Engineer: What is the target?

Analyst: A VRR-NUC domain-containing protein from Burkholderia, possibly just one domain of it. The site spans helices, strands and loops, mixing charged and hydrophobic side chains.

Engineer: The target sequence is: MTKRRAPSVPLEHDEQVAFIKWVRLQYPDLLVWANANGGKRAKRTAILLKLEGVLAGVLDMTVARARGIYHGMYIEMKRRKGGSVSDEQKSMIAALRKEGYHCVVAKGWEEAAQRLREYMELGEPIYGKADIQTV

The starting design, an 83-residue minibinder, is: QHLTPAERRQRIAQLQQQFEREMDQAEREADAQKQAVEARRAAGGGGLSEAELEAEEDAINDEENQKKTQIEREFLRKLRALQ

Backbone model:
Amino acid sequence: MTKRRAPSVPLEHDEQVAFIKWVRLQYPDLLVWANANGGKRAKRTAILLKLEGVLAGVLDMTVARARGIYHGMYIEMKRRKGGSVSDEQKSMIAALRKEGYHCVVAKGWEEAAQRLREYMELGEPIYGKADIQTV
Amino acid sequence: QHLTPAERRQRIAQLQQQFEREMDQAEREADAQKQAVEARRAAGGGGLSEAELEAEEDAINDEENQKKTQIEREFLRKLRALQ
């Protein structure tokens, strides 16, 4: 038996899958993607990931839509119980907020969905594309 | 809302300032609690195992996240009211 049903609390993977399925249905034109796959990193060292440009604490998902004062949104998915925010994640969140991104840590897919709805309801960007000037 | 663009920017800046102060306070409170746990760890654990000390740190992080989540949601609610 290989079921992941032994814990009474859904796994983080299950929460993220449910969230992504919900997003595709509710916002079919919204660009949302996973930034890292935890399982793929199981056999890689921090040194190898750093050499490839991976930064510790990068949140699980990116929402590529500017709303209100923000250039975009990052979502860290945690289990409904037992998930914690690492020091690396706290540092990354602080840095991203300073750059004008909305960052949330959501416990479960329903909380993530609620937080995304609140973000989307901020309306058209006030500071968006003007802050993303490239040369 | 019938604010001028300049008035809206000023109100947004005031809300951001309040948001940042509240977030900083929540972080300082959690940091102080973690310093107490670290001091206990350095002194031999105070009768707690490493697993129990880690559980205390996790609880501190969870409480901090809950406070920050409440602060963030209230800030967004206020931003929406200016839209």

Analyst: Every structure and binding outcome here is computed, not measured. Each trial mutates the template, meaning the best binder so far.

Engineer: Does Ile12→Lys, in the first helix, make a worse binder?

Analyst: Yes, far worse in the prediction, with no reliable binding arrangement. Ile12 rests against target Ile126, a hydrophobic neighbour that probably suits a charge poorly.

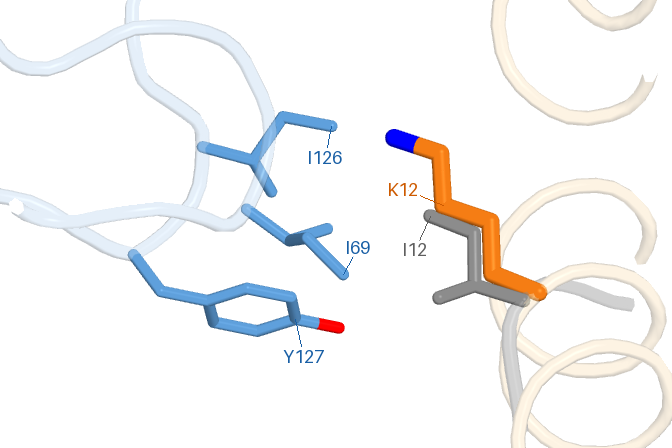
Ile12→Lys overlaid on the earlier pose near target Ile69, Ile126 and Tyr127, with the old side chain gray, the new orange and target residues blue. Each close-up shows one of several predicted models, with close polar atoms joined by dashes; the text goes by what most predictions agree on, which may be fewer bonds.

Engineer: Is Leu15→Ala, in the same helix, bad news for binding?

Analyst: No, it is predicted to be good news, and Ala15 joins the template. Neither side chain keeps steady contact with the target, so contacts don't explain the gain.

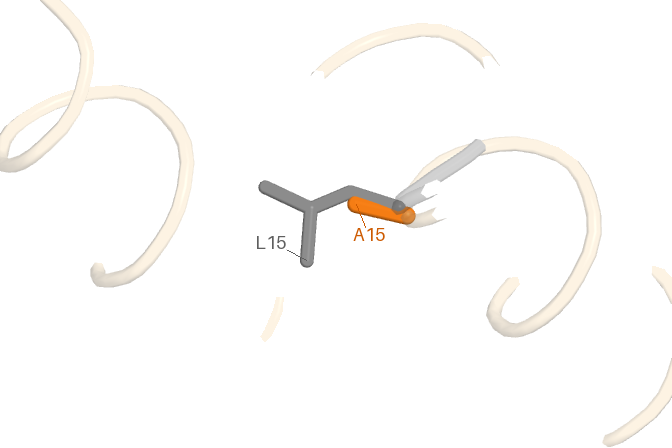
Leu15→Ala, with no target residue near enough to draw.

Engineer: With Leu76→Lys, in the second helix, would binding stay the same?

Analyst: No, predicted binding falls sharply, and no convincing complex emerges. Leu76 nestles against target His102, Glu118 and Leu122. Burying a charge there is probably costly, even beside a glutamate.

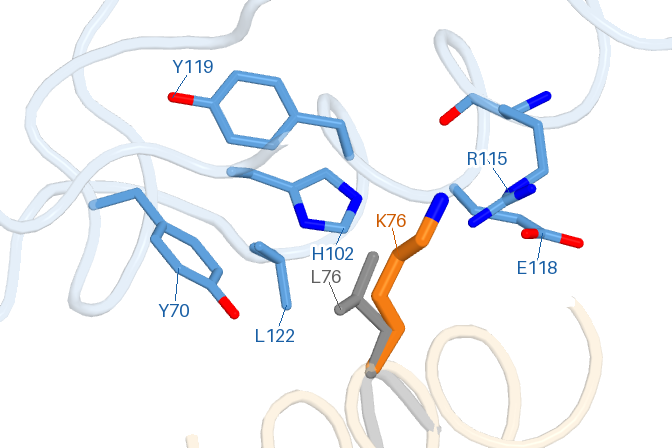
Leu76→Lys overlaid on the earlier pose near target Tyr70, His102, Glu118 and Leu122.

Engineer: Does Met23→Glu, in the first helix, improve binding?

Analyst: No, predicted binding worsens. Methionine only grazes target Arg97, while glutamate forms a salt bridge with it. The new charge pair evidently doesn't guarantee a gain.

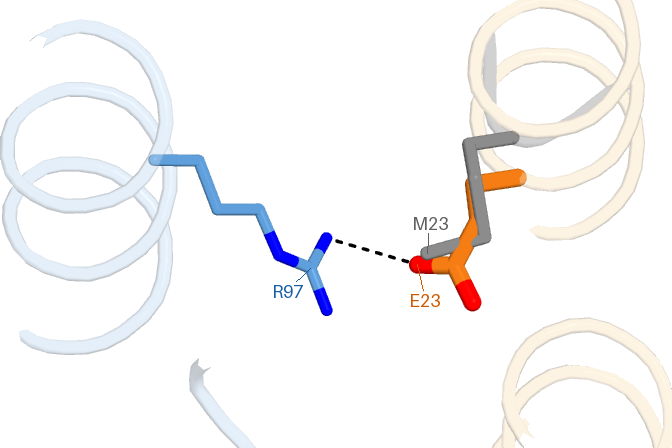
Met23→Glu beside target Arg97.

Engineer: Do Asn65→Thr and Leu76→Ile together make a worse binder?

Analyst: Yes, the prediction is worse. Thr65 packs against target Lys107, which asparagine only brushes, and Ile76 keeps leucine's partners, but binder Phe75 loses its packing with target Ile69. Both newcomers are β-branched, which helices tend to disfavor, though neither can be blamed individually.

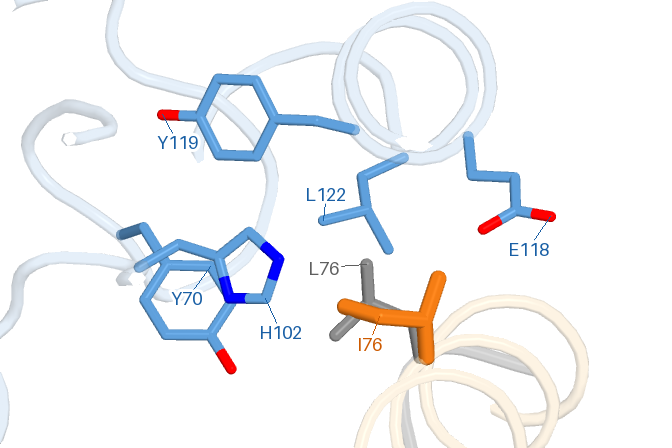
Leu76→Ile among target Tyr70, His102, Glu118, Tyr119 and Leu122.

Engineer: Is Met23→Ser bad news?

Analyst: Yes, the predicted loss is large. Serine gives up the light contact with target Arg97, although binder Glu72 gains packing with target His102. A longer side chain may support this region, but the contacts hardly explain such a drop.

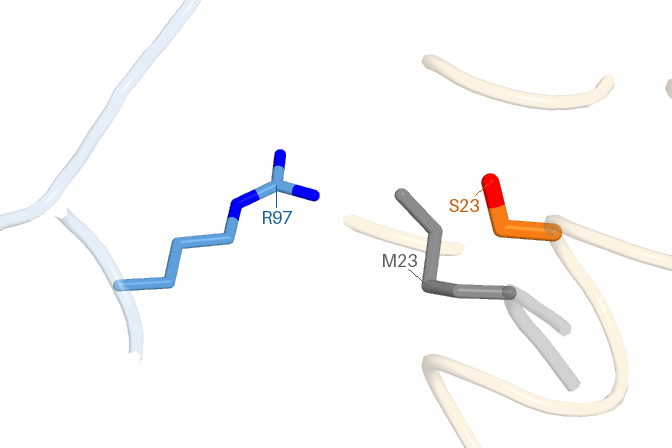
Met23→Ser near target Arg97.

Engineer: With only Asp62→Arg, in the second helix, would binding hold steady?

Analyst: No, it is expected to drop steeply. Asp62 forms a salt bridge with target Lys107, whereas arginine finds no lasting partner and the binder sits differently. Reversing the charge probably turns attraction into repulsion.

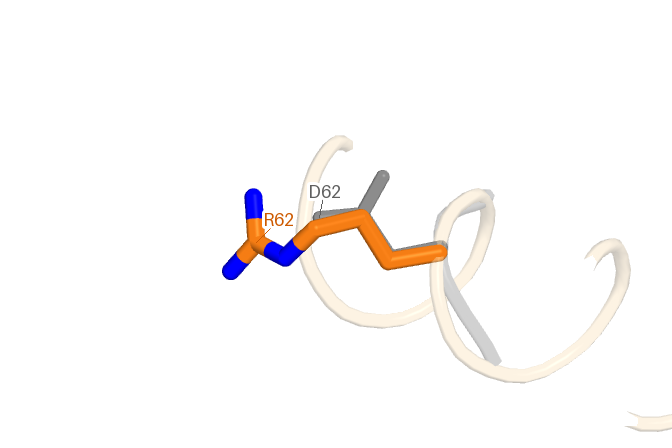
Asp62→Arg with the old binder overlaid on the new pose and no target residue near enough to draw.

Engineer: Does Leu76→Phe improve binding?

Analyst: No, modelled binding is far worse. The ring keeps leucine's partners and adds target Tyr70. Elsewhere, binder Thr69 gains a hydrogen bond to target Arg115, but binder Phe19 and Arg73 lose packing with target Arg97 and Arg115 respectively, and binder Lys68 nears the like-charged Arg97. The extra bulk may unsettle the surrounding fit.

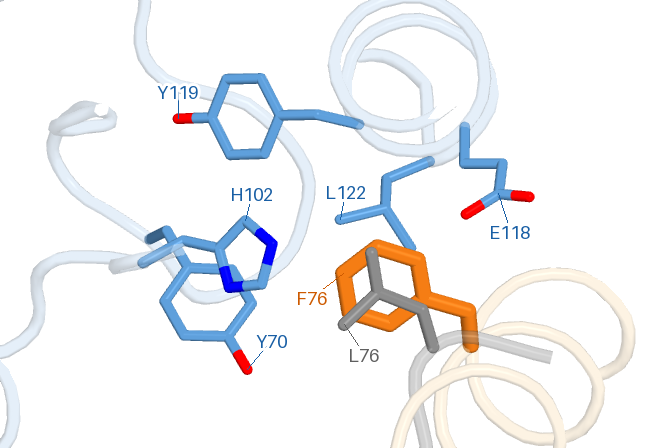
Leu76→Phe among target Tyr70, His102, Glu118, Tyr119 and Leu122.

Engineer: Does Asn65→His make a worse binder?

Analyst: No, it is predicted to bind better, so His65 enters the template. Where asparagine brushes target Lys107, histidine packs against both Lys107 and Glu111 and hydrogen-bonds to the latter. A polar ring plausibly suits this charged patch. Binder Arg73 also escapes the nearby positive charge of target Arg115, while binder Phe75 loses packing with target Ile69.

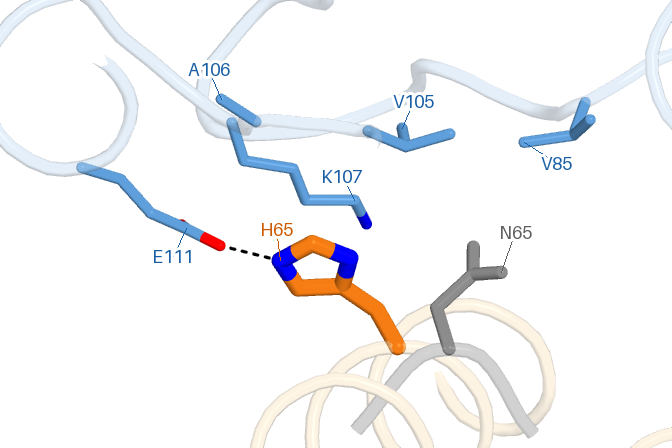
Asn65→His near target Val105, Lys107 and Glu111.

Engineer: Is Arg8→Met, early in the first helix, bad news?

Analyst: No, neither good nor bad in the prediction, so the template stands. A glancing contact with target Ala130 becomes one with Ile126, suggesting a peripheral position.

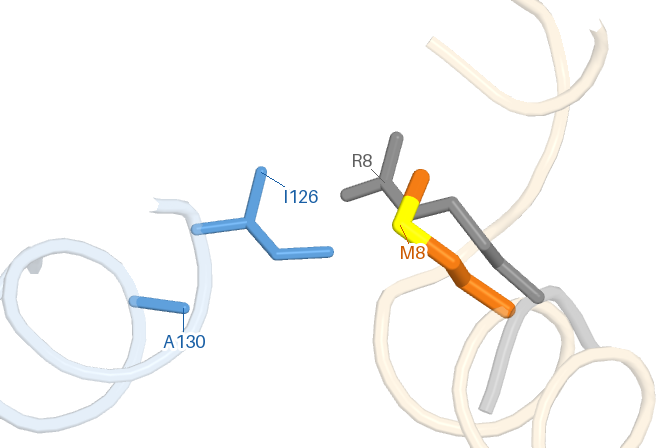
Arg8→Met near target Ile126 and Ala130.

Engineer: Would binding be unchanged with Arg73→Leu, in the second helix?

Analyst: No, computed binding decreases greatly. Arg73 lies against target Arg115 and Glu118, forming a salt bridge with the latter. Leucine merely skims target Leu122 in an altered pose, so arginine's reach and charge probably help position the helix.

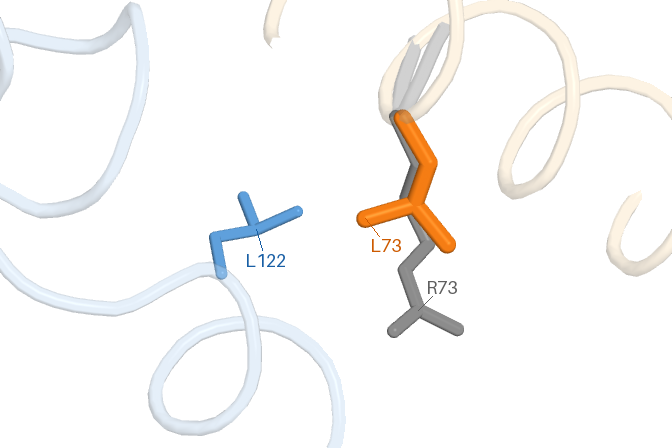
Arg73→Leu near target Leu122, with the old binder overlaid on the new pose.

Engineer: Does Glu72→Tyr, next door, improve binding?

Analyst: No, the prediction is far worse, with no dependable docking position. Glu72 forms salt bridges with both target Arg97 and Arg115. A bulky, neutral ring presumably cannot replace an acid shared by two positive charges.

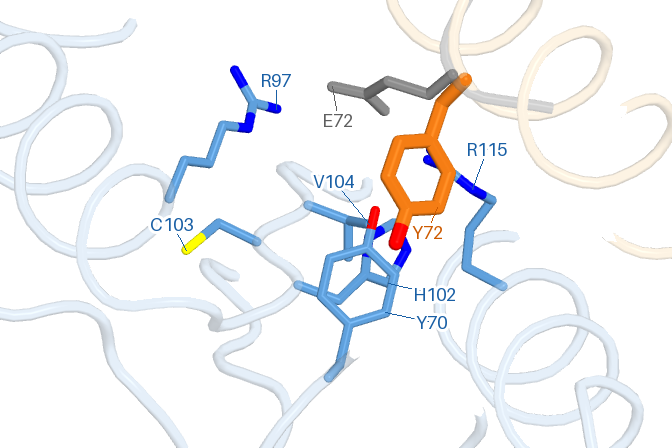
Glu72→Tyr overlaid on the earlier pose near target Arg97, His102 and Arg115.

Engineer: Do His65→Gln and Arg80→Tyr, both in the second helix, make a worse binder?

Analyst: Yes, predicted binding is worse. Gln65 packs against target Val105 and Lys107 but lacks histidine's hold on Glu111. Tyr80 keeps arginine's contact with target Glu121 but loses Leu122. Either loss could be responsible.

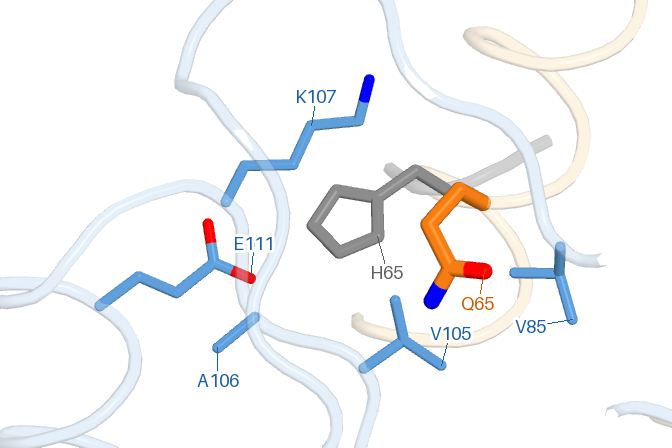
His65→Gln near target Val105, Lys107 and Glu111.

Engineer: Is Glu27→Lys, in the first helix, bad news?

Analyst: No, it is computed to be about neutral and isn't kept. Glutamate rests against target Lys90, while lysine has no steady partner. That contact seems dispensable, or is perhaps offset by a salt bridge gained between binder Arg80 and target Glu121.

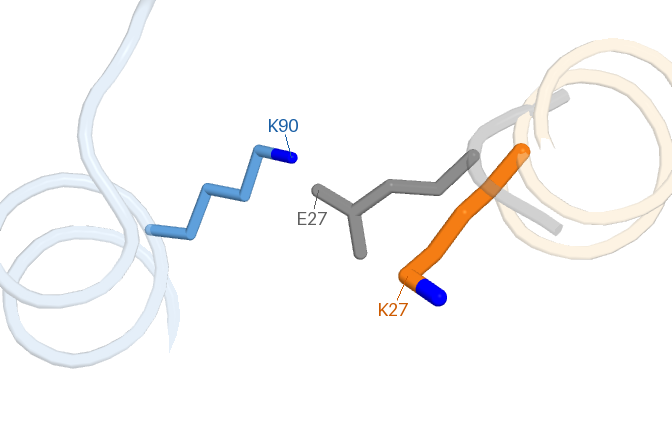
Glu27→Lys near target Lys90.

Engineer: With Arg9→Leu and Asn61→Phe, would binding remain the same?

Analyst: Yes, roughly, in the prediction, and neither is carried forward. Leu9 drops arginine's faint contact with target Asp131. Phe61 packs against target Gly83, Ser84, Val85 and Lys107, where asparagine makes only light contact, yet the pair brings no net benefit.

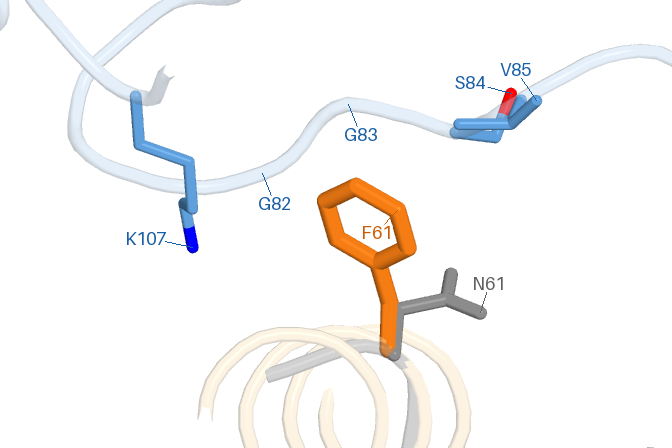
Asn61→Phe near target Gly83, Ser84, Val85 and Lys107.

Engineer: Does Phe19→Tyr, in the first helix, improve binding?

Analyst: No, it is predicted to be roughly neutral, so Phe19 stays. Phenylalanine lies against target Arg97, while tyrosine only grazes it. The added hydroxyl appears tolerated.

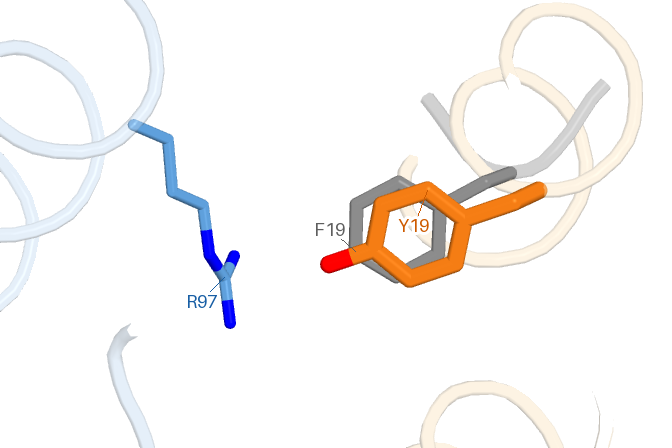
Phe19→Tyr beside target Arg97.

Engineer: Do Met23→Glu and Phe75→His together make a worse binder?

Analyst: No, they are predicted to bind better, and both join the template. Glu23 again turns a light touch on target Arg97 into a salt bridge. Phe75 brushes target Ile69 and Tyr70, and His75 only Tyr70. Binder Gln16 gains packing with target Ile69, and binder Arg80 a salt bridge with target Glu121. Glu23 alone lowers predicted binding in an earlier template, so its effect may depend on context, and neither mutation can take sole credit.

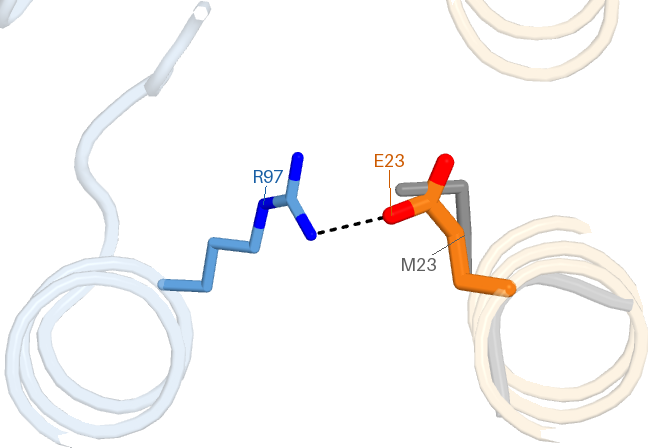
Met23→Glu beside target Arg97.

Engineer: Which design is best overall?

Analyst: That one, carrying Leu15→Ala, Met23→Glu, Asn65→His and Phe75→His. Its interface is modelled with confidence, and it is predicted to bind far better than the starting design.

Its sequence is: QHLTPAERRQRIAQAQQQFEREEDQAEREADAQKQAVEARRAAGGGGLSEAELEAEEDAINDEEHQKKTQIEREHLRKLRALQ

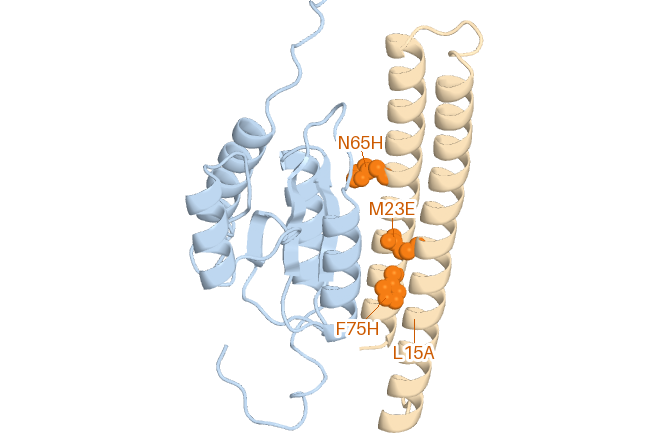
The final complex, with the target pale blue, the binder pale orange and the side chains that differ from the start as orange spheres.

Engineer: So what does this target want from a binder?

Analyst: The predictions favor a second helix with well-matched charges: binder Asp62 facing target Lys107, Glu72 between target Arg97 and Arg115, and Arg73 pairing with target Glu118. They favor leucine at binder position 76, against target His102, Glu118 and Leu122, and histidine at 65, reaching target Glu111. In the first helix they favor hydrophobic Ile12 near target Ile69 and Ile126, Ala15, and Glu23 in company with His75. Binder positions 8, 19 and 27 tolerate the changes tried.

The predictions argue against lysine at binder positions 12 or 76, a large ring at 76, serine at 23, and reversing or removing the charges at 62, 72 and 73. Extra contacts alone don't ensure better predicted binding.